The binder covers a patch of helices, loops and strand residues on a DUF952 domain-containing protein from Kitasatospora, where aromatic side chains lie among acidic ones. It is a nanobody (VHH), and its CDR3 loop makes much of the contact.

Target sequence: MIYHLAPLDDWLHDPGRPYAAASLLTDGFIHCSADEQTVLAVANAFFAEAQGPLMALLIEESLVEPMVKWEAPDGEPPAGATPGILFPHVYGRLNRTAVVGLEKLERGPDGRWATLLPWS

Starting nanobody: QVQLQESGGGVVGPGGSLRLACAFSGRTDNIYKVAWFRQTPGEERDFVAAINWKNGKTSYGDFVEGRFTITRDNAKNTVNLQMNFLKPEDTADYYCAAILGIASVVGLFYWGQGTQVTVSS

Predicted starting complex, target first:
Amino acid sequence: MIYHLAPLDDWLHDPGRPYAAASLLTDGFIHCSADEQTVLAVANAFFAEAQGPLMALLIEESLVEPMVKWEAPDGEPPAGATPGILFPHVYGRLNRTAVVGLEKLERGPDGRWATLLPWS
Amino acid sequence: QVQLQESGGGVVGPGGSLRLACAFSGRTDNIYKVAWFRQTPGEERDFVAAINWKNGKTSYGDFVEGRFTITRDNAKNTVNLQMNFLKPEDTADYYCAAILGIASVVGLFYWGQGTQVTVSS
């Protein structure tokens, strides 16, 4: 199981096509995380000010049609990430059939992203 | 938050040049890349160019090769897009985006309001 953070609206956009994060265009791949601890670290580091629902796409790697490469972080990973974590990168549009679930990120009382809850 | 403002759009004849600027402010410590996208009505946004905010590496969309140059000024929190040899098909709204993250994992995109470029025949 690998995870991709996306605003809900990005996931819902153009549902007849394979999913493309904007980072696919700028970097050549879709950025994923290897576990929930790292998902929350990334969310708090780089999605702290996200507007609207923030989702984790639950991706079954064996169902992903594009190549998946597990790559070391370039520099220091976000605070709270699992030590020694590799980052899975999807080199192409993500077939939506590889997404086996959605979880919604919820903020705690301090306003930080604290938990993931099943969406559907 | 990061706030972005584009400028430098306008009307130019074919073969002409324009220089777009993107000024951004706010919390800039987590910026990974700054990019330009363009969009025509009824179409999806096209990637134009990106620059890594920290190391200055650049990339360009396939249709842009050789005509546009992206540059940065970290001291002024600005990114410029020099557009040369403009064609009518370059007519679009041009948007800059600040991208939070690091090379291994990216976060939010902050978008500007856009600046219109019109290349009239």
């Amino acid at each position: 199981m690998i995870y991709h953070l996306a605003p809900l609206d990005d996931w819902l956009h153009d549902p007849g096509r394979p999913y493309a994060a904007a980072s696919l265009l700028t970097d050549g791949f879709i950025h994923c995380s290897a576990d929930e601890q790292t998902v929350l670290a990334v969310a708090n580091a780089f999605f702290a000010e996200a507007q609207g629902p923030l989702m984790a796409l639950l991706i079954e790697e064996s169902l992903v049609e594009p190549m998946v490469k597990w790559e070391a972080p370039d520099g220091e990973p976000p605070a709270g990430a699992t030590p020694g974590i590799l980052f899975p990168h999807v080199y192409g549009r993500l077939n939506r059939t590889a997404v086996v679930g959605l979880e919604k990120l919820e903020r705690g009382p301090d306003g930080r992203w604290a938990t993931l809850l099943p969406w559907s | 938050q990061v706030q972005l403002q584009e400028s430098g759009g306008g009307v130019v004849g074919p073969g002409g040049s324009l220089r777009l600027a993107c000024a951004f402010s706010g919390r800039t410590d987590n910026i990974y890349k700054v990019a330009w996208f363009r969009q025509t009505p009824g179409e999806e946004r096209d990637f134009v160019a990106a620059i890594n905010w920290k190391n200055g590496k650049t990339s360009y969309g396939d249709f842009v090769e050789g005509r546009f140059t992206i540059t940065r000024d970290n001291a002024k929190n600005t990114v410029n897009l020099q557009m040369n040899f403009l064609k009518p098909e370059d007519t679009a709204d041009y948007y800059c985006a600040a991208i939070l993250g690091i090379a291994s994992v990216v976060g939010l995109f902050y978008w500007g309001q856009g600046t219109q470029v019109t290349v009239s025949s």

Numbering runs sequentially along each chain, not by an antibody scheme. Initially, CDR3 rests against the target's H31, V42, F46 and F87, while CDR1 and the framework cover the target's L25, T26 and D27. Mutations always refer to the binder, and each trial modifies the current lead, the best design so far. All structures and outcomes here are computed predictions, not measurements.

## Trial 1: position 103

A103N leaves the modelled interface essentially unchanged. Alanine at this CDR3 position lies against the target's D74, and asparagine does the same. Its amide could donate a hydrogen bond to the aspartate, but none appears. The starting design remains the current lead.

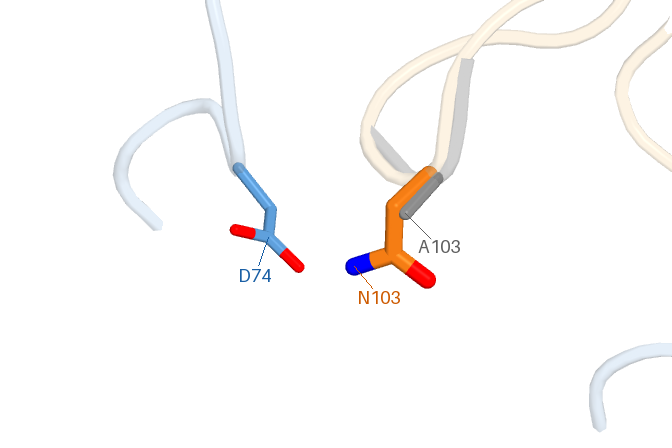
A103N beside the target's D74, with the old side chain gray, the new one orange and target residues blue. These views use one predicted model apiece and draw its polar contacts as dashes; only those that persist from model to model count as bonds in the text.

## Trial 2: positions 103, 108 and 110

With A103M, L108F and Y110G, the predicted effect is strongly negative, and the variant cannot be placed reliably. In the lead, binder L108 nestles against the target's F47, E49 and A50, and binder Y110 hydrogen-bonds to that same E49. Glycine cannot supply this side-chain bond, though either larger replacement might also contribute.

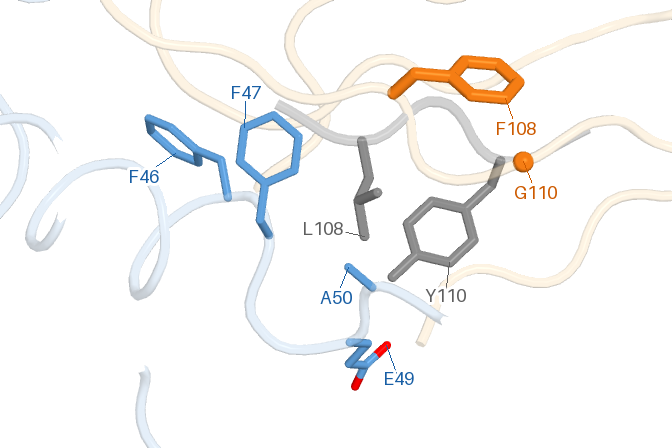
L108F and Y110G, laid onto the lead's pose, near target F46, F47, E49 and A50.

## Trial 3: position 109

F109W is predicted to boost binding. Both rings, near the end of CDR3, rest on the target's helical A22, while binder I99 loses its contact with target T26. The broader indole may cover the small alanine better, but no new contact accounts for the gain. F109W is carried forward.

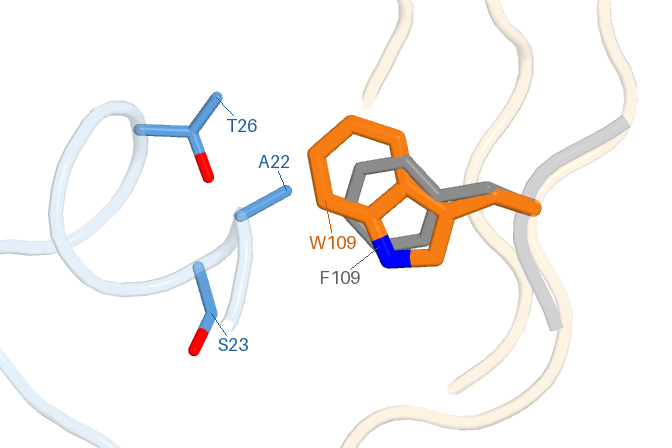
F109W beside target A22, S23 and T26.

## Trial 4: positions 105 and 108

The modelled interface deteriorates sharply with V105I and L108W, leaving no trustworthy pose. Binder V105 sits in a hydrophobic pocket formed by the target's V42, F46 and F87, and binder L108 shares a backbone hydrogen bond with that F46. Enlarging both side chains may crowd the loop, but their effects cannot be separated.

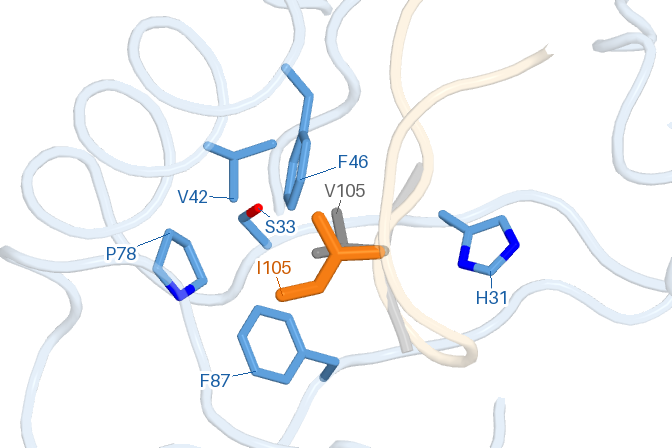
V105I among target H31, V42, F46 and F87.

## Trial 5: positions 103 and 105

Combining A103N with V105I is expected to give a much weaker binder, with an uncertain binding mode. A103N was neutral in the starting design, so suspicion falls on the larger isoleucine in the target's pocket, or on how the pair behaves alongside binder W109.

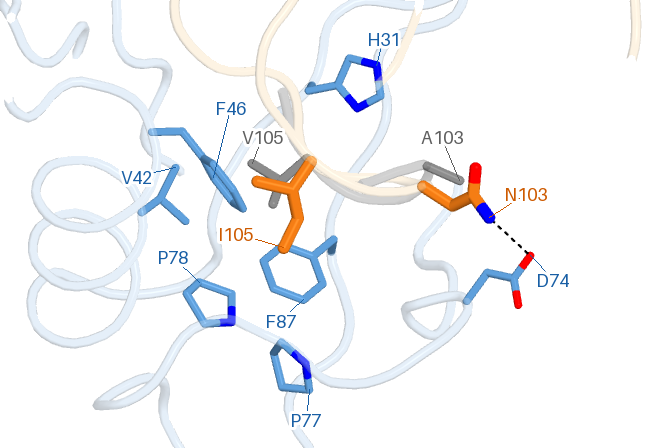
V105I and A103N near target V42, F46, D74 and F87.

## Trial 6: positions 102, 105 and 108

I102N, V105I and L108W together are predicted to diminish binding greatly. Again, no dependable pose emerges. Binder I102 lies against the target's F46 in the lead, and polar asparagine is a less natural partner for that ring. Still, adding it only fails to rescue the pair from trial 4, which says little about its own effect.

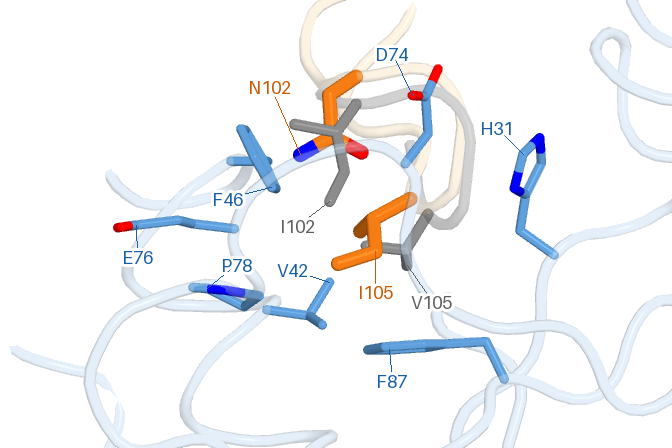
V105I and I102N near target V42, F46, D74 and F87.

## Trial 7: positions 102 and 105

With I102N and V105I, the modelled interface improves. Residue 102 leaves the target's F46 for its D74, a polar neighbor better suited to an amide. Binder I105 keeps valine's pocket contacts and also touches target H31 and C32, while binder S104 gains a hydrogen bond to the backbone of target D74.

Both mutations enter the lead, with shared credit. This variant differs from trial 6 only in retaining L108, so tryptophan there is costly in this background.

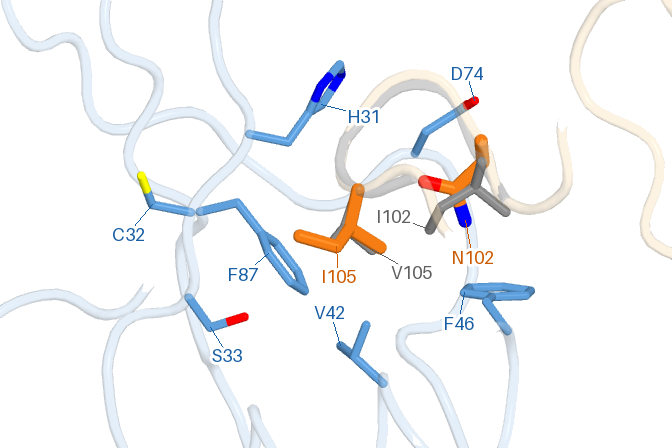
V105I and I102N near target H31, C32, F46 and D74.

## Trial 8: positions 105 and 108

The predicted effect of I105N with L108V is heavily negative, and the variant's placement is unresolved. Asparagine would bring a polar amide into the target's hydrophobic pocket, and the shorter valine may not reach target F47 and A50 as leucine does. Either could explain the decline.

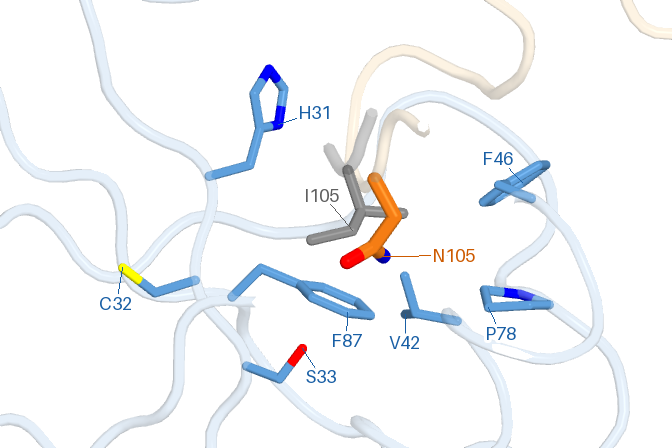
I105N among target H31, V42, F46 and F87.

## Trial 9: positions 102, 105 and 108

N102T, I105V and L108E yield what is expected to be a weaker binder. Residue 102 returns from target D74 to F46, and valine at 105 gives up the packing against target H31 and C32. Binder E108 keeps the backbone bond to target F46 and adds a hydrogen bond to the backbone of A50, but loses contact with F47 and E49. The new bond apparently does not repay the lost packing, so the lead stands.

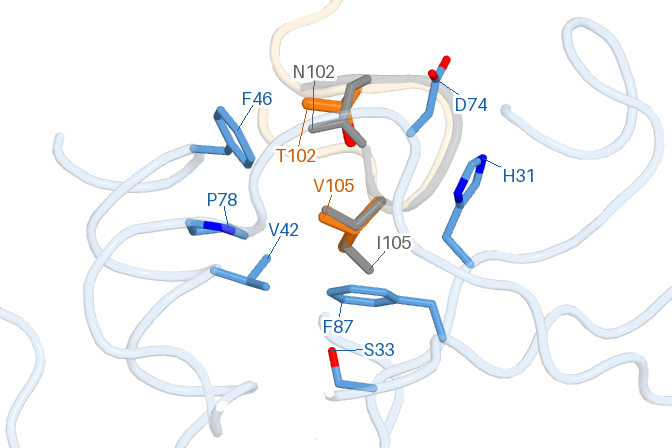
I105V and N102T near target H31, V42, F46 and D74.

## Trial 10: positions 107 and 108

G107L with L108T makes the modelled interface deteriorate severely, with no credible pose to inspect. Binder G107 only grazes the target's F46 and F47, but glycine may permit a bend that leucine resists. Threonine at 108 also offers less hydrophobic surface to that stretch of the target.

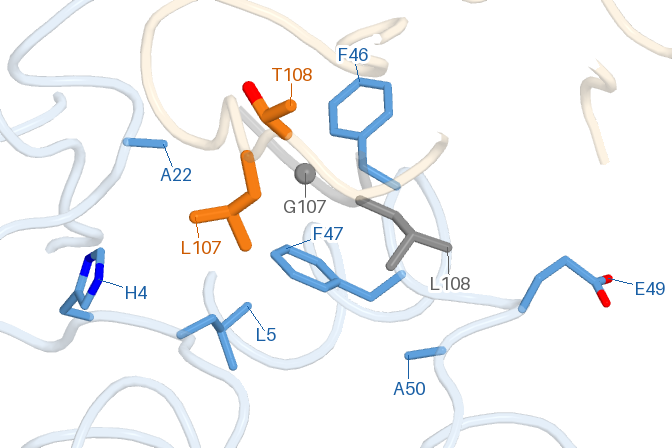
G107L and L108T, laid onto the lead's pose, near target F46, F47, E49 and A50.

## Trial 11: positions 104 to 106

S104P, I105V and V106R are predicted to diminish binding substantially, and the arrangement of the complex becomes uncertain. In the lead, binder S104 hydrogen-bonds to target D74 and, through its backbone, to H89. Proline lacks both a hydroxyl and a backbone NH, and it stiffens the loop. Arginine also puts a long, charged chain where binder V106 meets target H31.

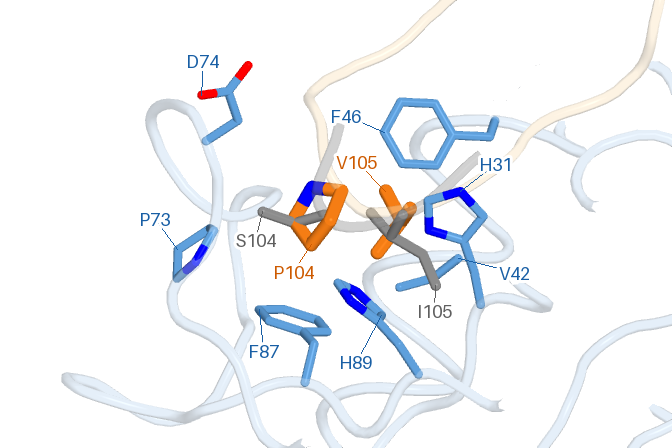
I105V and S104P near target H31, P73, D74 and H89.

## Trial 12: positions 103, 108 and 109

For A103N, L108W and W109F, the predicted effect is positive. Binder N103 adds a side-chain hydrogen bond to target D74, though alanine's backbone bond to H31 is gone. Binder W108 retains the backbone bond to target F46 and spreads across P7, F47, A50 and Q51, giving up E49. The restored binder F109 touches target A22 and T26. Nearby, binder S104 loses its bond to target D74, and binder I105 trades target C32 for P78.

All three mutations are kept. Tryptophan at 108 was costly earlier, so the smaller ring at 109 may make room for it, although A103N could matter too.

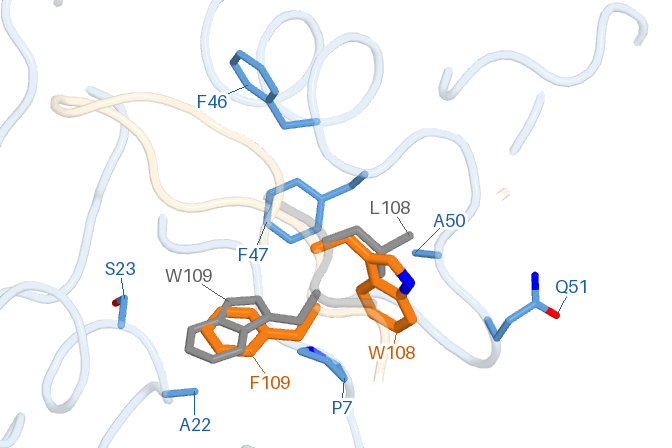
L108W and W109F near target P7, A22, F47, A50 and Q51.

## Trial 13: positions 101, 107 and 108

A far weaker binder is expected from G101M, G107P and W108F, which cannot be positioned with confidence. Both glycines merely brush the target's F46, yet replacing them may distort CDR3. Phenylalanine also offers less surface than the tryptophan that reaches target P7 and Q51.

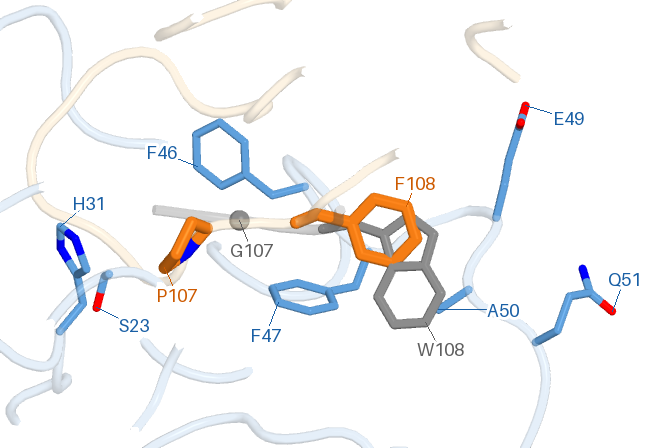
W108F and G107P near target F46, F47, A50 and Q51.

## Trial 14: positions 104 and 105

Under S104F and I105N, the modelled interface deteriorates markedly. Binder F104 reaches the target's E76, P77, P78 and F87, but the backbone bond to H89 disappears. Binder N105 still touches target V42 and F46 but no longer F87 or P78. Binder N102 shifts from target D74 to F46, and binder N103 loses its backbone bond to D74. The added aromatic contacts seem unable to offset a more polar pocket residue and a loosened grip on D74.

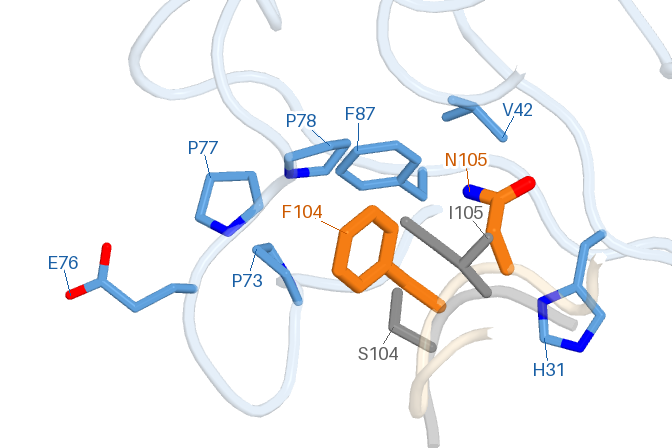
S104F and I105N near target H31, P73, P78 and F87.

## Trial 15: positions 101, 104 and 109

G101E, S104D and F109I have a strongly negative predicted effect and give no reliable pose. Aspartate at 104 could repel the target's D74, glutamate at 101 brings charge beside the target's F46, and isoleucine removes the ring covering target A22 and T26. Their contributions remain unresolved.

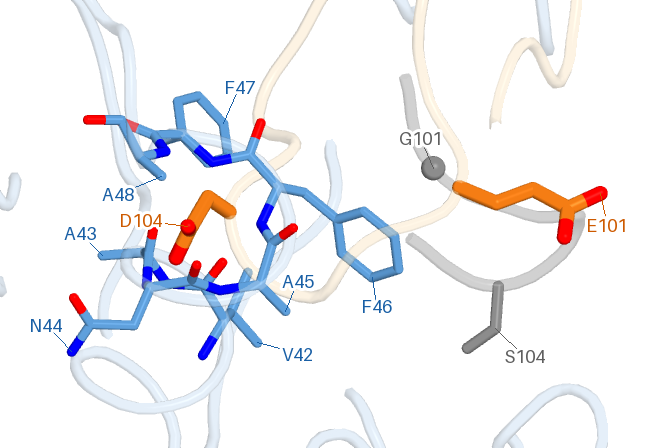
S104D and G101E, laid onto the lead's pose, near target V42, A45, F46 and F47.

## What the target favors

The best design overall comes from trial 12. It carries I102N, A103N, V105I and L108W, and is expected to be a much stronger binder than the starting nanobody.

Final nanobody: QVQLQESGGGVVGPGGSLRLACAFSGRTDNIYKVAWFRQTPGEERDFVAAINWKNGKTSYGDFVEGRFTITRDNAKNTVNLQMNFLKPEDTADYYCAAILGNNSIVGWFYWGQGTQVTVSS

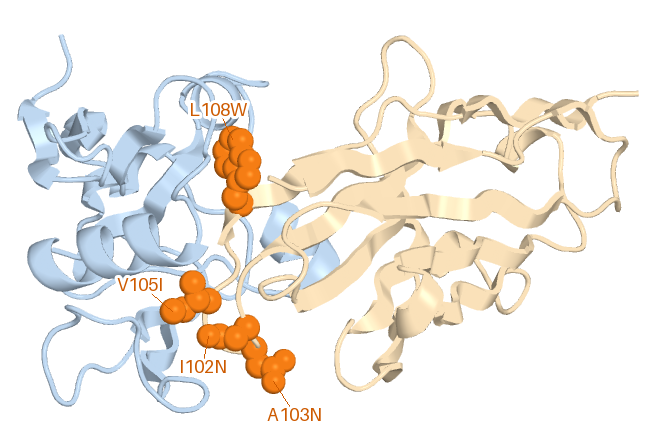
The final complex, with the target pale blue, the binder pale orange and side chains that differ from the start as orange spheres.

The predictions favor a branched hydrophobic side chain at binder position 105, filling the pocket of target V42, F46 and F87. Beside target D74, they favor neutral amides at 102 and 103, followed by a small serine at 104 whose backbone bonds to target H31 and H89. Position 108 suits a large hydrophobic side chain over target F47 and A50, and 109 an aromatic ring against target A22. Tryptophan was favorable at either position, but never at both together.

Supporting contacts persist from the start: binder Y32 and K33 engage target D27, binder F37 and F47 cover the target's L25 and T26 region, and binder Y110 bonds to target E49. These were largely untested.

The predictions argue against replacing the glycines at 101 and 107, putting asparagine at 105, or adding proline or charge within CDR3, though each was tried only alongside other mutations. Above all, they favor judging CDR3 mutations in combination, since the same side chain can fare very differently when its neighbors change.